The most distinctive residue of this binding site is a phenylalanine in a loop of the target, followed closely in the chain by a run of acidic residues that ends in a lysine. A binder here has to offer something to an aromatic ring, to several negative charges and to one positive charge, all within a short stretch. The target is an acidic leucine-rich nuclear phosphoprotein 32 family member from Bilateria, a leucine-rich repeat protein, and the chain considered may be one domain of it. The binder is a minibinder whose two helices, helix 1 and helix 2, supply the contacts. Every structure and every outcome below is computed, judged from modelled complexes and the quality of their interfaces, and none is measured.

Target sequence: DTTGRRGVLTPALSFLYSHLPFQVKELVLNNCHSLDGEIDGLDPEYENLEILRMNNVGLLSLSSIPNYSNLRKLEVSYNNISGGLEVLEEKTPNLTHLNLSGNEIKDISTLEPLKNLPHLQSLQLFNCEVATLEAYRESVFTLLPQLTYLDGFDKEDDKEPASSDTEGGSTSTC

Starting design: LSPAQRKKIETIQEAMRDTVRRYGKAIEKRRAAAPPGDPEVERKTREDMEEMMATLESHMDAIAKV

Here is the predicted structure of the unmutated complex.
């Protein structure tokens, strides 16, 4: 409810509360320009972040990601990532969904660090060179026994259910 | 084509056939679970077809690079 000056502050306080870093659960940085393969806008104070989307931003590595211990979904599709996945164990240990589609992942061995993500359920490597290897699906599921879905399908060729929407605030920067 | 190149192409072609099979199964399963002409089923079917075509296009690009 608003009154003169206090009414202006009431909407402003509601806006500030809904945009406080601890309230942000989804951050979208798609199509932002990275500098030297790193991206601005990854504020460590987004400690309750659950979804991070950084598609097509020119990333070379994941090393700049802060410790987002509540992050469940990471999308970094169509970047230039060729390895360095071991950082995810420290940075995003509770990750359940990882989309690396359209990156420069060439070998199954590059995926070995993902064994250290015990909650990882869904992995997308569509349009990566690794996805053209003989016995690709068998190799990935053998390497990552915790994985349920690869490129949208499980071992029984059943489609991954559509993902639920975000419960909290979504913000986009750049 | 060298024998190695031929093998690579055959591997990708097998992946393409598997892709069509998996998407076909998902679409048929969804369609069987709903009334004919359900707008939500049609929307999801279009999304699946677009995903499948993008995947197949990626396979075709990989074949061209062999």
């Amino acid at each position: 409810d608003t009154t003169g000056r206090r009414g202006v502050l009431t909407p402003a306080l509601s806006f500030l509360y809904s945009h406080l870093p601890f309230q942000v659960k989804e951050l979208v940085l798609n199509n932002c320009h990275s500098l030297d393969g790193e991206i601005d806008g990854l504020d460590p104070e987004y400690e309750n972040l659950e979804i991070l989307r950084m598609n097509n931003v020119g990333l070379l590595s994941l090393s700049s990601i802060p410790n987002y211990s509540n992050l469940r979904k990471l999308e970094v599709s169509y970047n230039n990532i060729s390895g360095g996945l071991e950082v995810l164990e420290e940075k995003t240990p509770n990750l359940t969904h990882l989309n690396l589609s359209g990156n420069e992942i060439k070998d199954i061995s590059t995926l070995e660090p993902l064994k250290n993500l015990p909650h990882l359920q869904s992995l997308q490597l569509f349009n990566c060179e690794v996805a053209t290897l003989e016995a690709y699906r068998e190799s990935v599921f053998t390497l990552l026994p915790q994985l349920t879905y690869l490129d949208g399908f499980d071992k029984e060729d059943d489609k991954e259910p559509a993902s639920s929407d975000t419960e909290g605030g979504s913000t986009s920067t750049c | 084509l060298s024998p190695a190149q031929r093998k690579k192409i055959e591997t990708i072609q097998e992946a393409m056939r598997d892709t069509v099979r998996r998407y076909g199964k998902a679409i048929e399963k969804r369609r069987a679970a709903a009334p004919p002409g359900d707008p939500e089923v049609e929307r999801k079917t279009r999304e699946d077809m677009e995903e499948m075509m993008a995947t197949l296009e990626s396979h075709m690009d990989a074949i061209a690079k062999v």

The phenylalanine is F153 of the target, the acidic run is E156, D157 and D158, and the lysine is K159. In the starting model, helix 1 of the binder covers this stretch with R21, R22, Y23, K25, A26 and K29, while its earlier residues K7, K8, T11 and I12 lie near T132 and E134 of the target. Helix 2 adds E51, which pairs with K159, and T55 and S58, which lie near F126 and N127.

The first mutant carries K8H, a substitution near the start of helix 1, and it ranks about level with the starting design, which therefore remains the best design so far. K8 of the binder hydrogen-bonds to both the backbone and the side chain of the target's T132. H8 keeps only the side-chain bond. Histidine is shorter than lysine but still polar, which may be why the exchange costs so little.

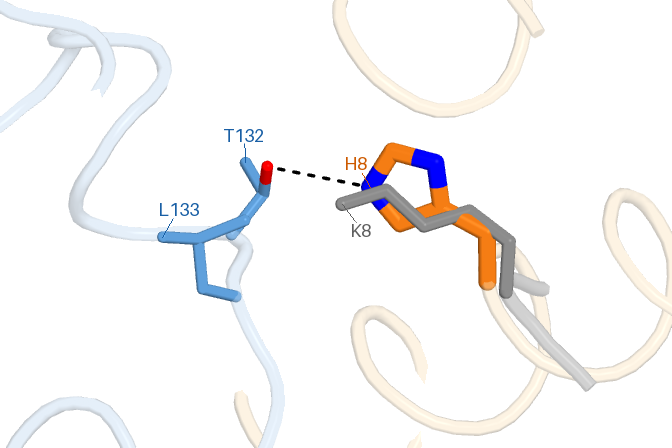
Close-up of K8H, with the old side chain in gray, the new one in orange and the target's T132 and L133 in blue. Here and below, any dashes link polar atoms that lie close in one sampled model; the text counts only contacts that most of the models share.

The next mutant combines K8R/R22Y/K25S, all on helix 1. Its predicted binding is far weaker, and it is not kept. R22 of the binder packs on R137, F153 and D157 and forms a salt bridge with D157, although it also sits close to the like charge of R137. K25 bonds to the backbone of E156 and pairs with D158. The model cannot place the mutant on the target with confidence, so its new contacts are unknown. R22Y and K25S both remove positive charge facing acidic residues, a likely contributor, but the three substitutions cannot be separated here.

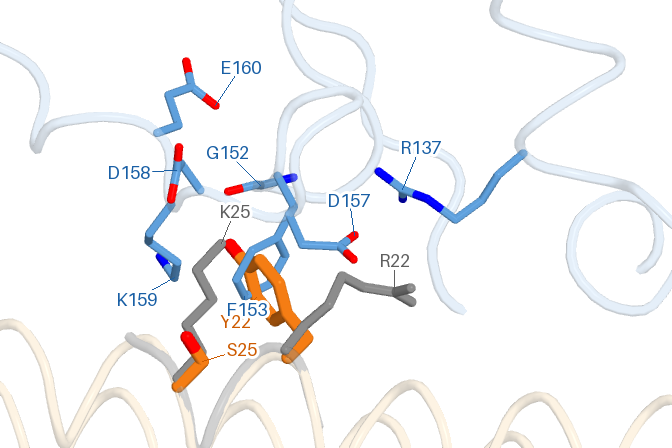
Close-up of R22Y and K25S laid onto the earlier design's pose, with the target's R137, F153, D157 and D158 among the residues drawn.

R21D reverses a charge on helix 1, and the mutant is expected to be a weaker binder than the starting design, which stays in place. R21 forms a salt bridge with D157 of the target, whereas D21 makes no lasting contact. The effect spreads along the helix: K8 loses its side-chain bond to T132, and K25 loses its contacts with E156 and D158. An aspartate facing an aspartate should be repelled, which probably accounts for at least part of the drop.

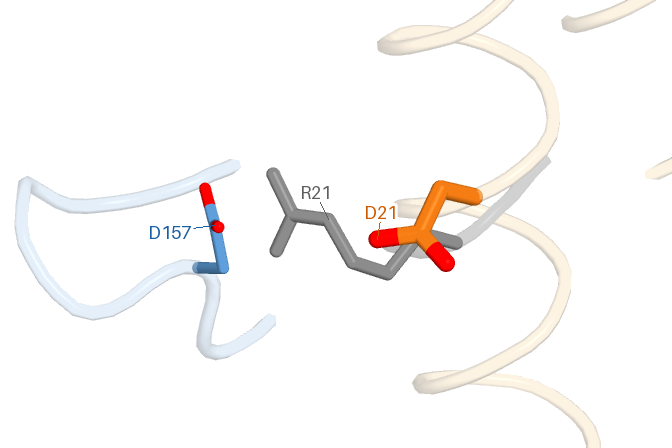
Close-up of R21D beside the target's D157.

Y23W exchanges one aromatic residue of helix 1 for a larger one. Computed binding goes down by a large margin, and the substitution is dropped. Y23 lies against F153 and K159 of the target, at the centre of the mixed patch described above. With W23 the predicted complex is too uncertain to read contacts from. Tryptophan is aromatic too, so the loss may come from its greater size, though the model does not show this directly.

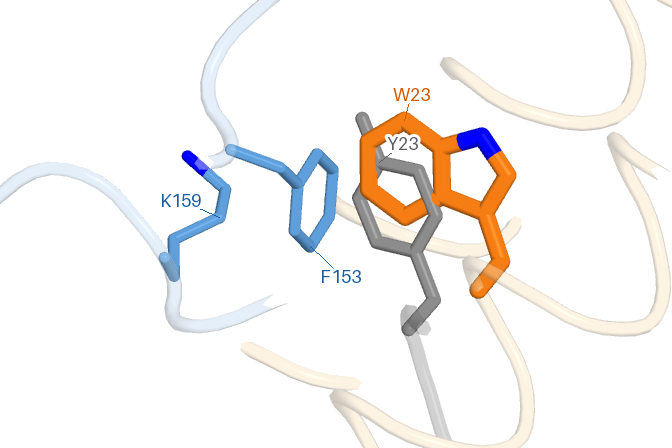
Close-up of Y23W, with the target's F153 and K159.

E51Y places a tyrosine on helix 2, and this mutant also ranks far lower than the starting design, which is retained. E51 forms a salt bridge with the target's K159. Once tyrosine replaces it, no dependable arrangement of the two proteins emerges. A neutral, bulky ring is a poor substitute for a compact acid beside a lysine, and that is the plainest available reading.

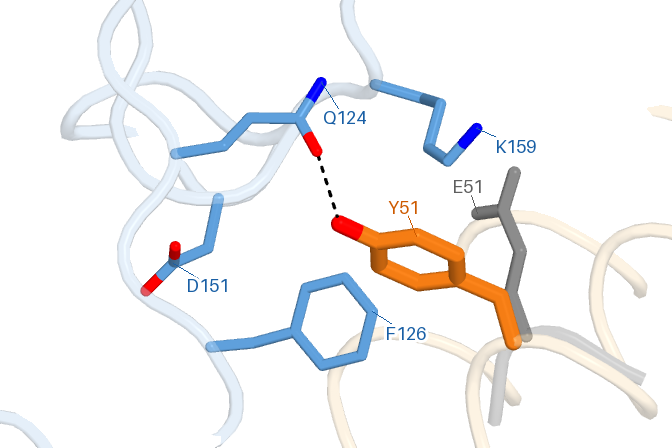
Close-up of E51Y, with the target's Q124, F126, D151 and K159.

K8H returns in the double mutant K8H/V41A, whose second substitution lies on helix 2. It is expected to enhance affinity relative to the starting design, and it becomes the best design so far, so H8 and A41 are both carried forward. H8 again holds the side chain of T132 without the backbone bond. Position 41 has no steady contact with the target either as valine or as alanine. Since K8H alone is about neutral, the gain seems to depend on V41A, by itself or together with H8, but the contacts do not explain how.

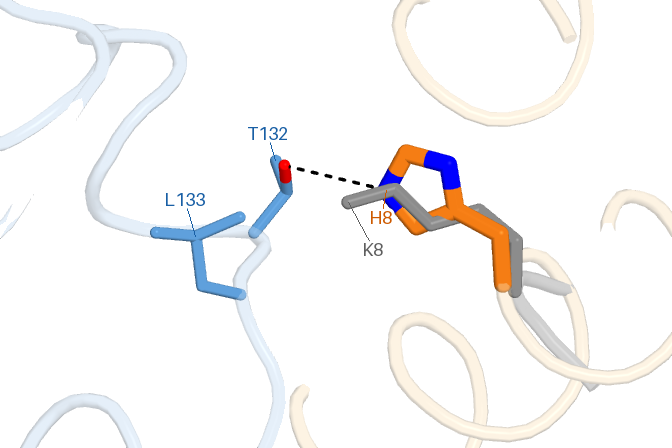
Close-up of K8H as it appears in the double mutant, with the target's T132 and L133.

R22Y is now tried alone on this new background, and the predicted loss of affinity is again large; R22 stays. The arginine packs on R137, F153 and D157 of the target and pairs with D157, and no trustworthy pose survives its replacement. This single substitution is therefore enough to undo the modelled complex. Tyrosine could still offer a ring to F153, but it has no positive charge to offer D157, which may be what matters most here.

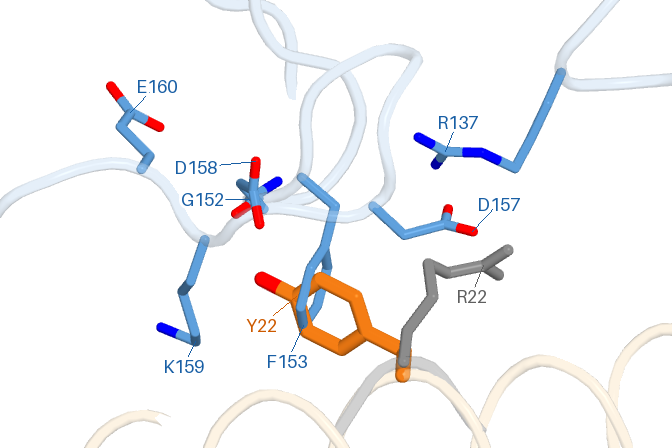
Close-up of R22Y laid onto the earlier design's pose, with the target's R137, F153, D157 and K159 among the residues drawn.

H8Y changes position 8 once more, and the mutant ranks lower than the best design so far, leaving H8 in place. Y8 keeps a hydrogen bond to T132 of the target, so the loss does not come from that contact vanishing. On helix 2, S58 no longer packs on F126. The larger tyrosine may shift the helices slightly, but this is only a tentative link between the two observations.

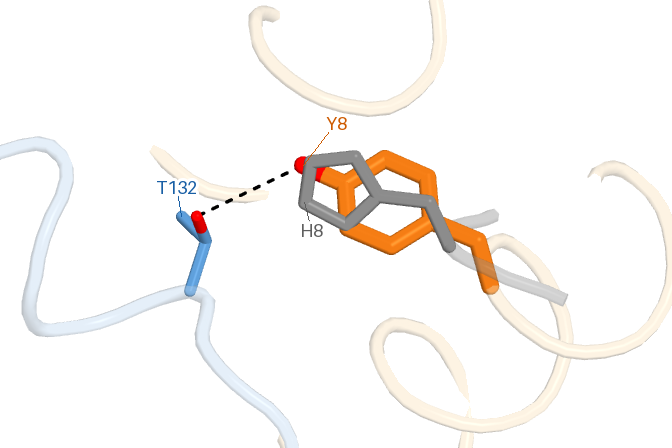
Close-up of H8Y beside the target's T132.

H59F replaces a histidine on helix 2 with phenylalanine. Predicted binding is far stronger, and the mutant becomes the best design so far, with F59 carried forward. H59 makes no steady contact with the target, while F59 packs on T132, the same residue that H8 reaches from helix 1. The gain comes even though S58 loses its hydrogen bond to N127. A nonpolar ring can bury itself against the methyl group of threonine, a reasonable explanation for the improvement.

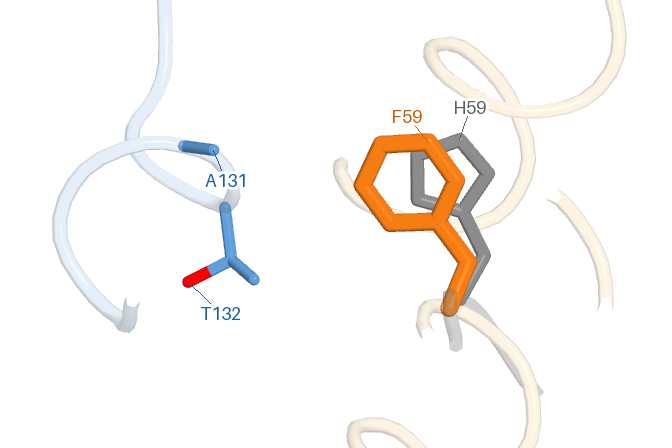
Close-up of H59F, with the target's A131 and T132.

S58Q lengthens the neighbouring polar residue, and the mutant is expected to be a weaker binder, so S58 remains. In the current design S58 only packs on N127 of the target. Q58 packs there too and adds a hydrogen bond to N127, and D48 of the binder now packs on K159. On contacts alone this looks like progress, so the list does not explain the lower rank. One possibility is that a flexible glutamine pays a price for being held still.

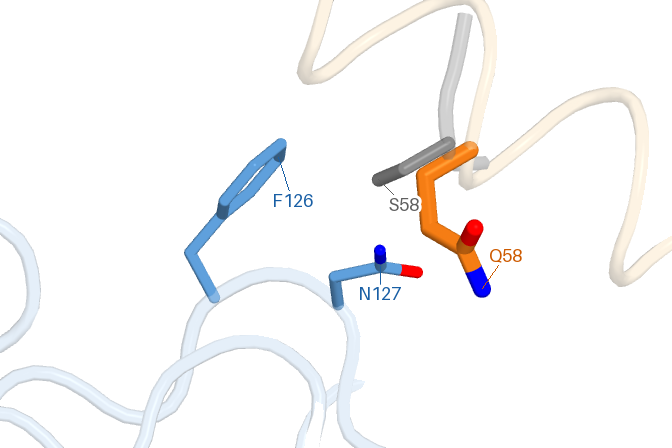
Close-up of S58Q, with the target's F126 and N127.

The triple mutant P39E/T55R/S58Y, all on helix 2, ranks higher than the best design so far and takes its place, with all three substitutions carried forward. Position 39 has no steady target contact before or after. T55 packs only on F126; R55 packs on F126 and D151 and hydrogen-bonds to the backbone of D151. S58 packs on N127, whereas Y58 covers N127 and C128 and bonds to the backbone of C128 and E129. Nearby, D48 now packs on K159 while E51 gives up its salt bridge there. Longer side chains with polar ends plausibly help by reaching more of the target, but the gain belongs to the set, not to any one member.

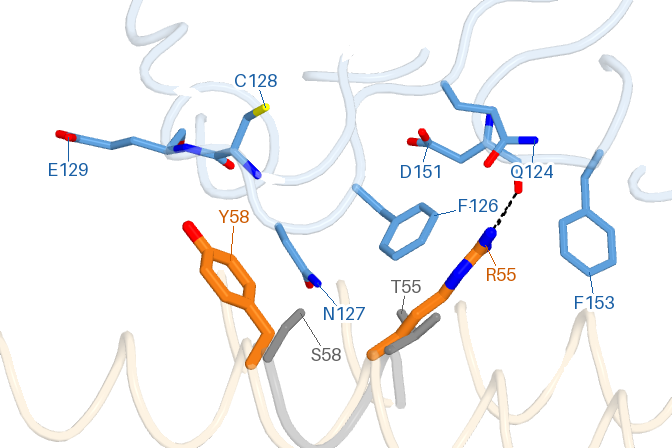
Close-up of T55R and S58Y, with the target's F126, N127, C128, E129 and D151 among the residues drawn.

H8S/R21N/R55H trims three contact residues at once, and computed binding goes down; the mutant is set aside. H8, which by this stage bonds to both the backbone and the side chain of T132, gives way to a serine without steady contact. N21 likewise loses the salt bridge of R21 to D157. H55 still packs on F126 but no longer reaches D151. E51 recovers its salt bridge to K159, yet K25 loses D158, and both A26 and D48 come away from K159. Shorter side chains probably leave these partners out of reach, though the shares of the three cannot be told apart.

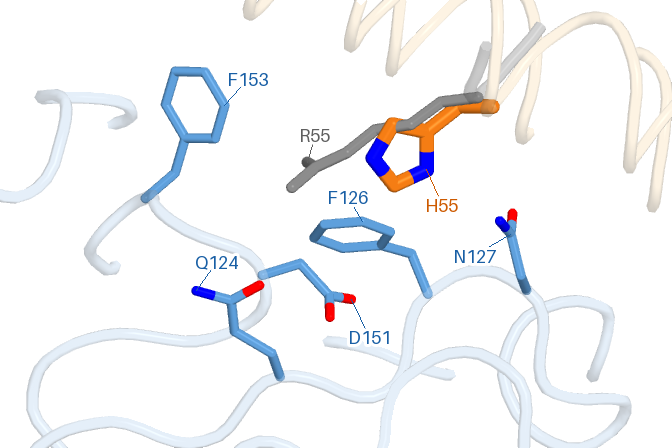
Close-up of R55H, with the target's F126, N127, D151 and F153 among the residues drawn.

Y23I/A26G/A62E is expected to reduce affinity severely, and none of its substitutions is kept. Y23 packs on F153 and K159 of the target, A26 packs on K159, and A62, on helix 2, only grazes T132. The mutant's pose is too uncertain to show what replaces these contacts. Isoleucine takes away the aromatic ring that faces F153, which may well contribute, but A26G and A62E could share the blame.

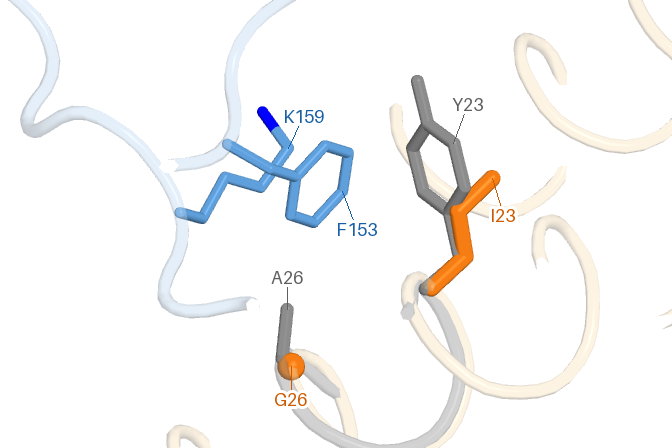
Close-up of Y23I and A26G laid onto the earlier design's pose, with the target's F153 and K159.

R21L/K25I turns two basic residues of helix 1 into greasy ones, and the mutant ranks below the best design so far, which is unchanged. R21 pairs with D157 of the target; K25 pairs with D158, packs on D157 and bonds to the backbone of E156. Neither L21 nor I25 keeps a steady contact. Nonpolar side chains cannot answer the negative charges here, a likely reason for the loss, although the two changes are not separated.

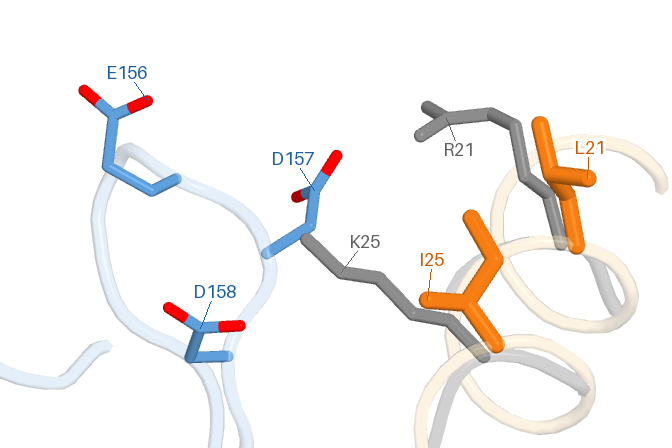
Close-up of R21L and K25I, with the target's E156, D157 and D158.

I12V/Y23R/R55N is another triple mutant, and its predicted binding is much weaker; the earlier residues all stay. I12 packs on T132 of the target, Y23 on F153 and K159, and R55 on F126 and D151. No firm pose is available for the mutant. Y23R sets a positive charge where the tyrosine lies against a lysine, so repulsion from K159 is one plausible cause among the three changes.

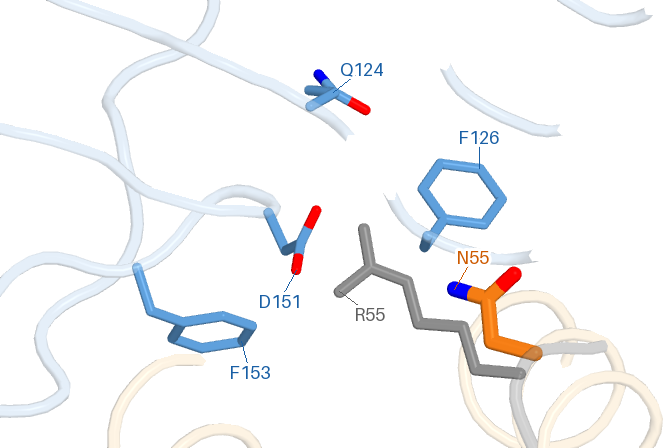
Close-up of R55N laid onto the earlier design's pose, with the target's Q124, F126, D151 and F153.

Y23F/K25Y/Y58H ranks far lower than the best design so far, and it too is left behind. F23 still packs on F153 and K159. Y25 packs on D157 but loses the salt bridge to D158 and the bond to the backbone of E156. H58 contacts F126 and N127, including a hydrogen bond to N127, but gives up C128 and E129, and H8 loses its bond to the backbone of T132. The lost charge at position 25 and the shorter reach at position 58 both fit the decline, but the mutant does not separate them from Y23F.

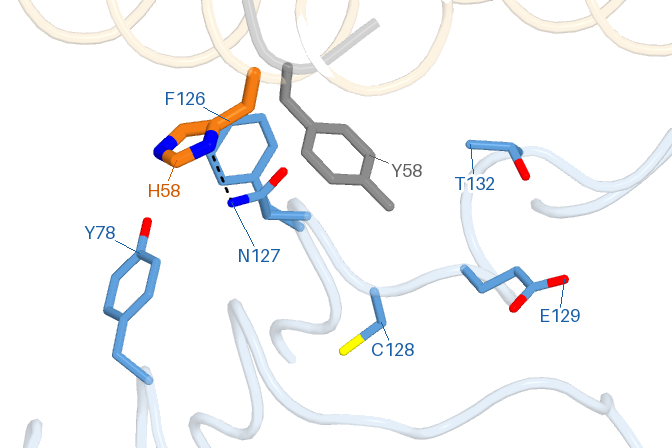
Close-up of Y58H, with the target's F126, N127, C128 and E129 among the residues drawn.

I12V is now tested alone, and the mutant ranks about the same as the best design so far, so I12 is retained. V12 makes only marginal contact with T132 of the target, while H8 exchanges its hydrogen bonds to T132 for packing against it. Valine is nonpolar like isoleucine and only slightly smaller, which suits a small effect. It also suggests that I12V is not the main cause of the collapse seen alongside Y23R and R55N.

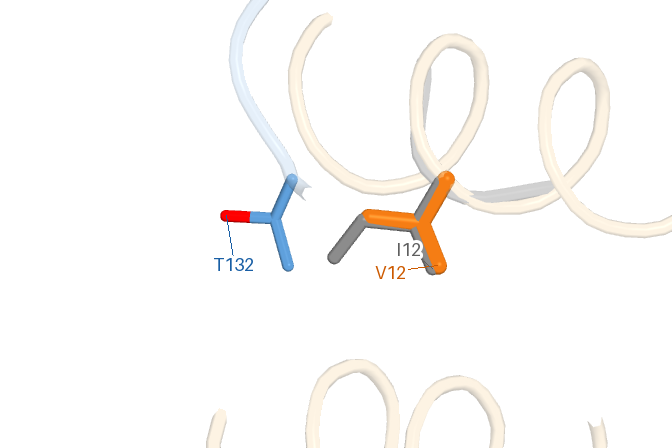
Close-up of I12V beside the target's T132.

K29I removes a charge near the end of helix 1, and predicted binding is again essentially unchanged; K29 stays. K29 forms a salt bridge with D158 of the target, while I29 scarcely meets it. K25 also pairs with D158 in the best design so far, which may be why this second salt bridge can be spared.

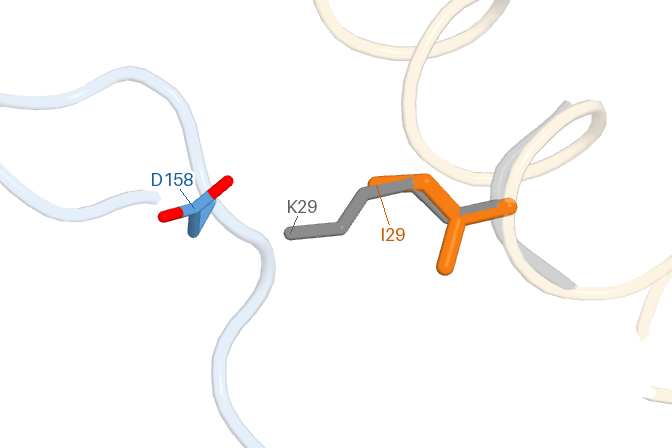
Close-up of K29I beside the target's D158.

The overall best design is therefore the one that gained P39E/T55R/S58Y on top of K8H/V41A and H59F, and it ranks far above the starting design in the predictions.

Final design: LSPAQRKHIETIQEAMRDTVRRYGKAIEKRRAAAPPGDEEAERKTREDMEEMMARLEYFMDAIAKV

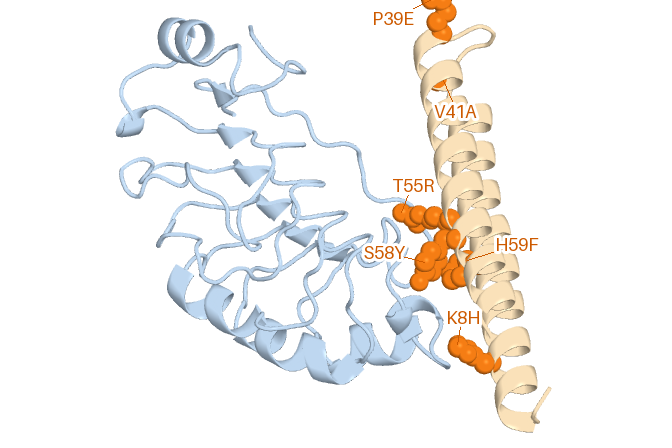
The whole final complex, with the target in pale blue, the binder in pale orange and the side chains that differ from the start shown as orange spheres.

Taken together, the predictions favor a binder that answers the target's acidic run with positive charge from helix 1. R22 is the clearest case, since R22Y alone is enough to lose the modelled complex. R21 should also stay basic: aspartate alone is worse, and asparagine and leucine appear only in weaker mutants. K25 looks similar, but serine, isoleucine and tyrosine were all tried there in company, so its own weight is uncertain. K29 tolerates isoleucine.

Facing F153 and K159, position 23 favors tyrosine. Tryptophan alone fares badly, isoleucine and arginine fail within triple mutants, and phenylalanine remains unresolved. K159 also wants an acid nearby: E51 should not become tyrosine, although the final model meets this lysine through D48 instead.

Around T132, the predictions favor phenylalanine at position 59, the clearest single gain. Position 8 suits a lysine or histidine better than a tyrosine, and position 12 accepts isoleucine or valine. On the rest of helix 2, R55 and Y58 reach D151, C128 and E129 as part of a favorable set, and glutamine is a poor replacement for serine at 58. V41A seems to help without touching the target, a reminder that contacts do not account for everything. What to avoid is acidic or neutral side chains against the acidic run, extra bulk at position 23, and the assumption that one more hydrogen bond must mean a better design.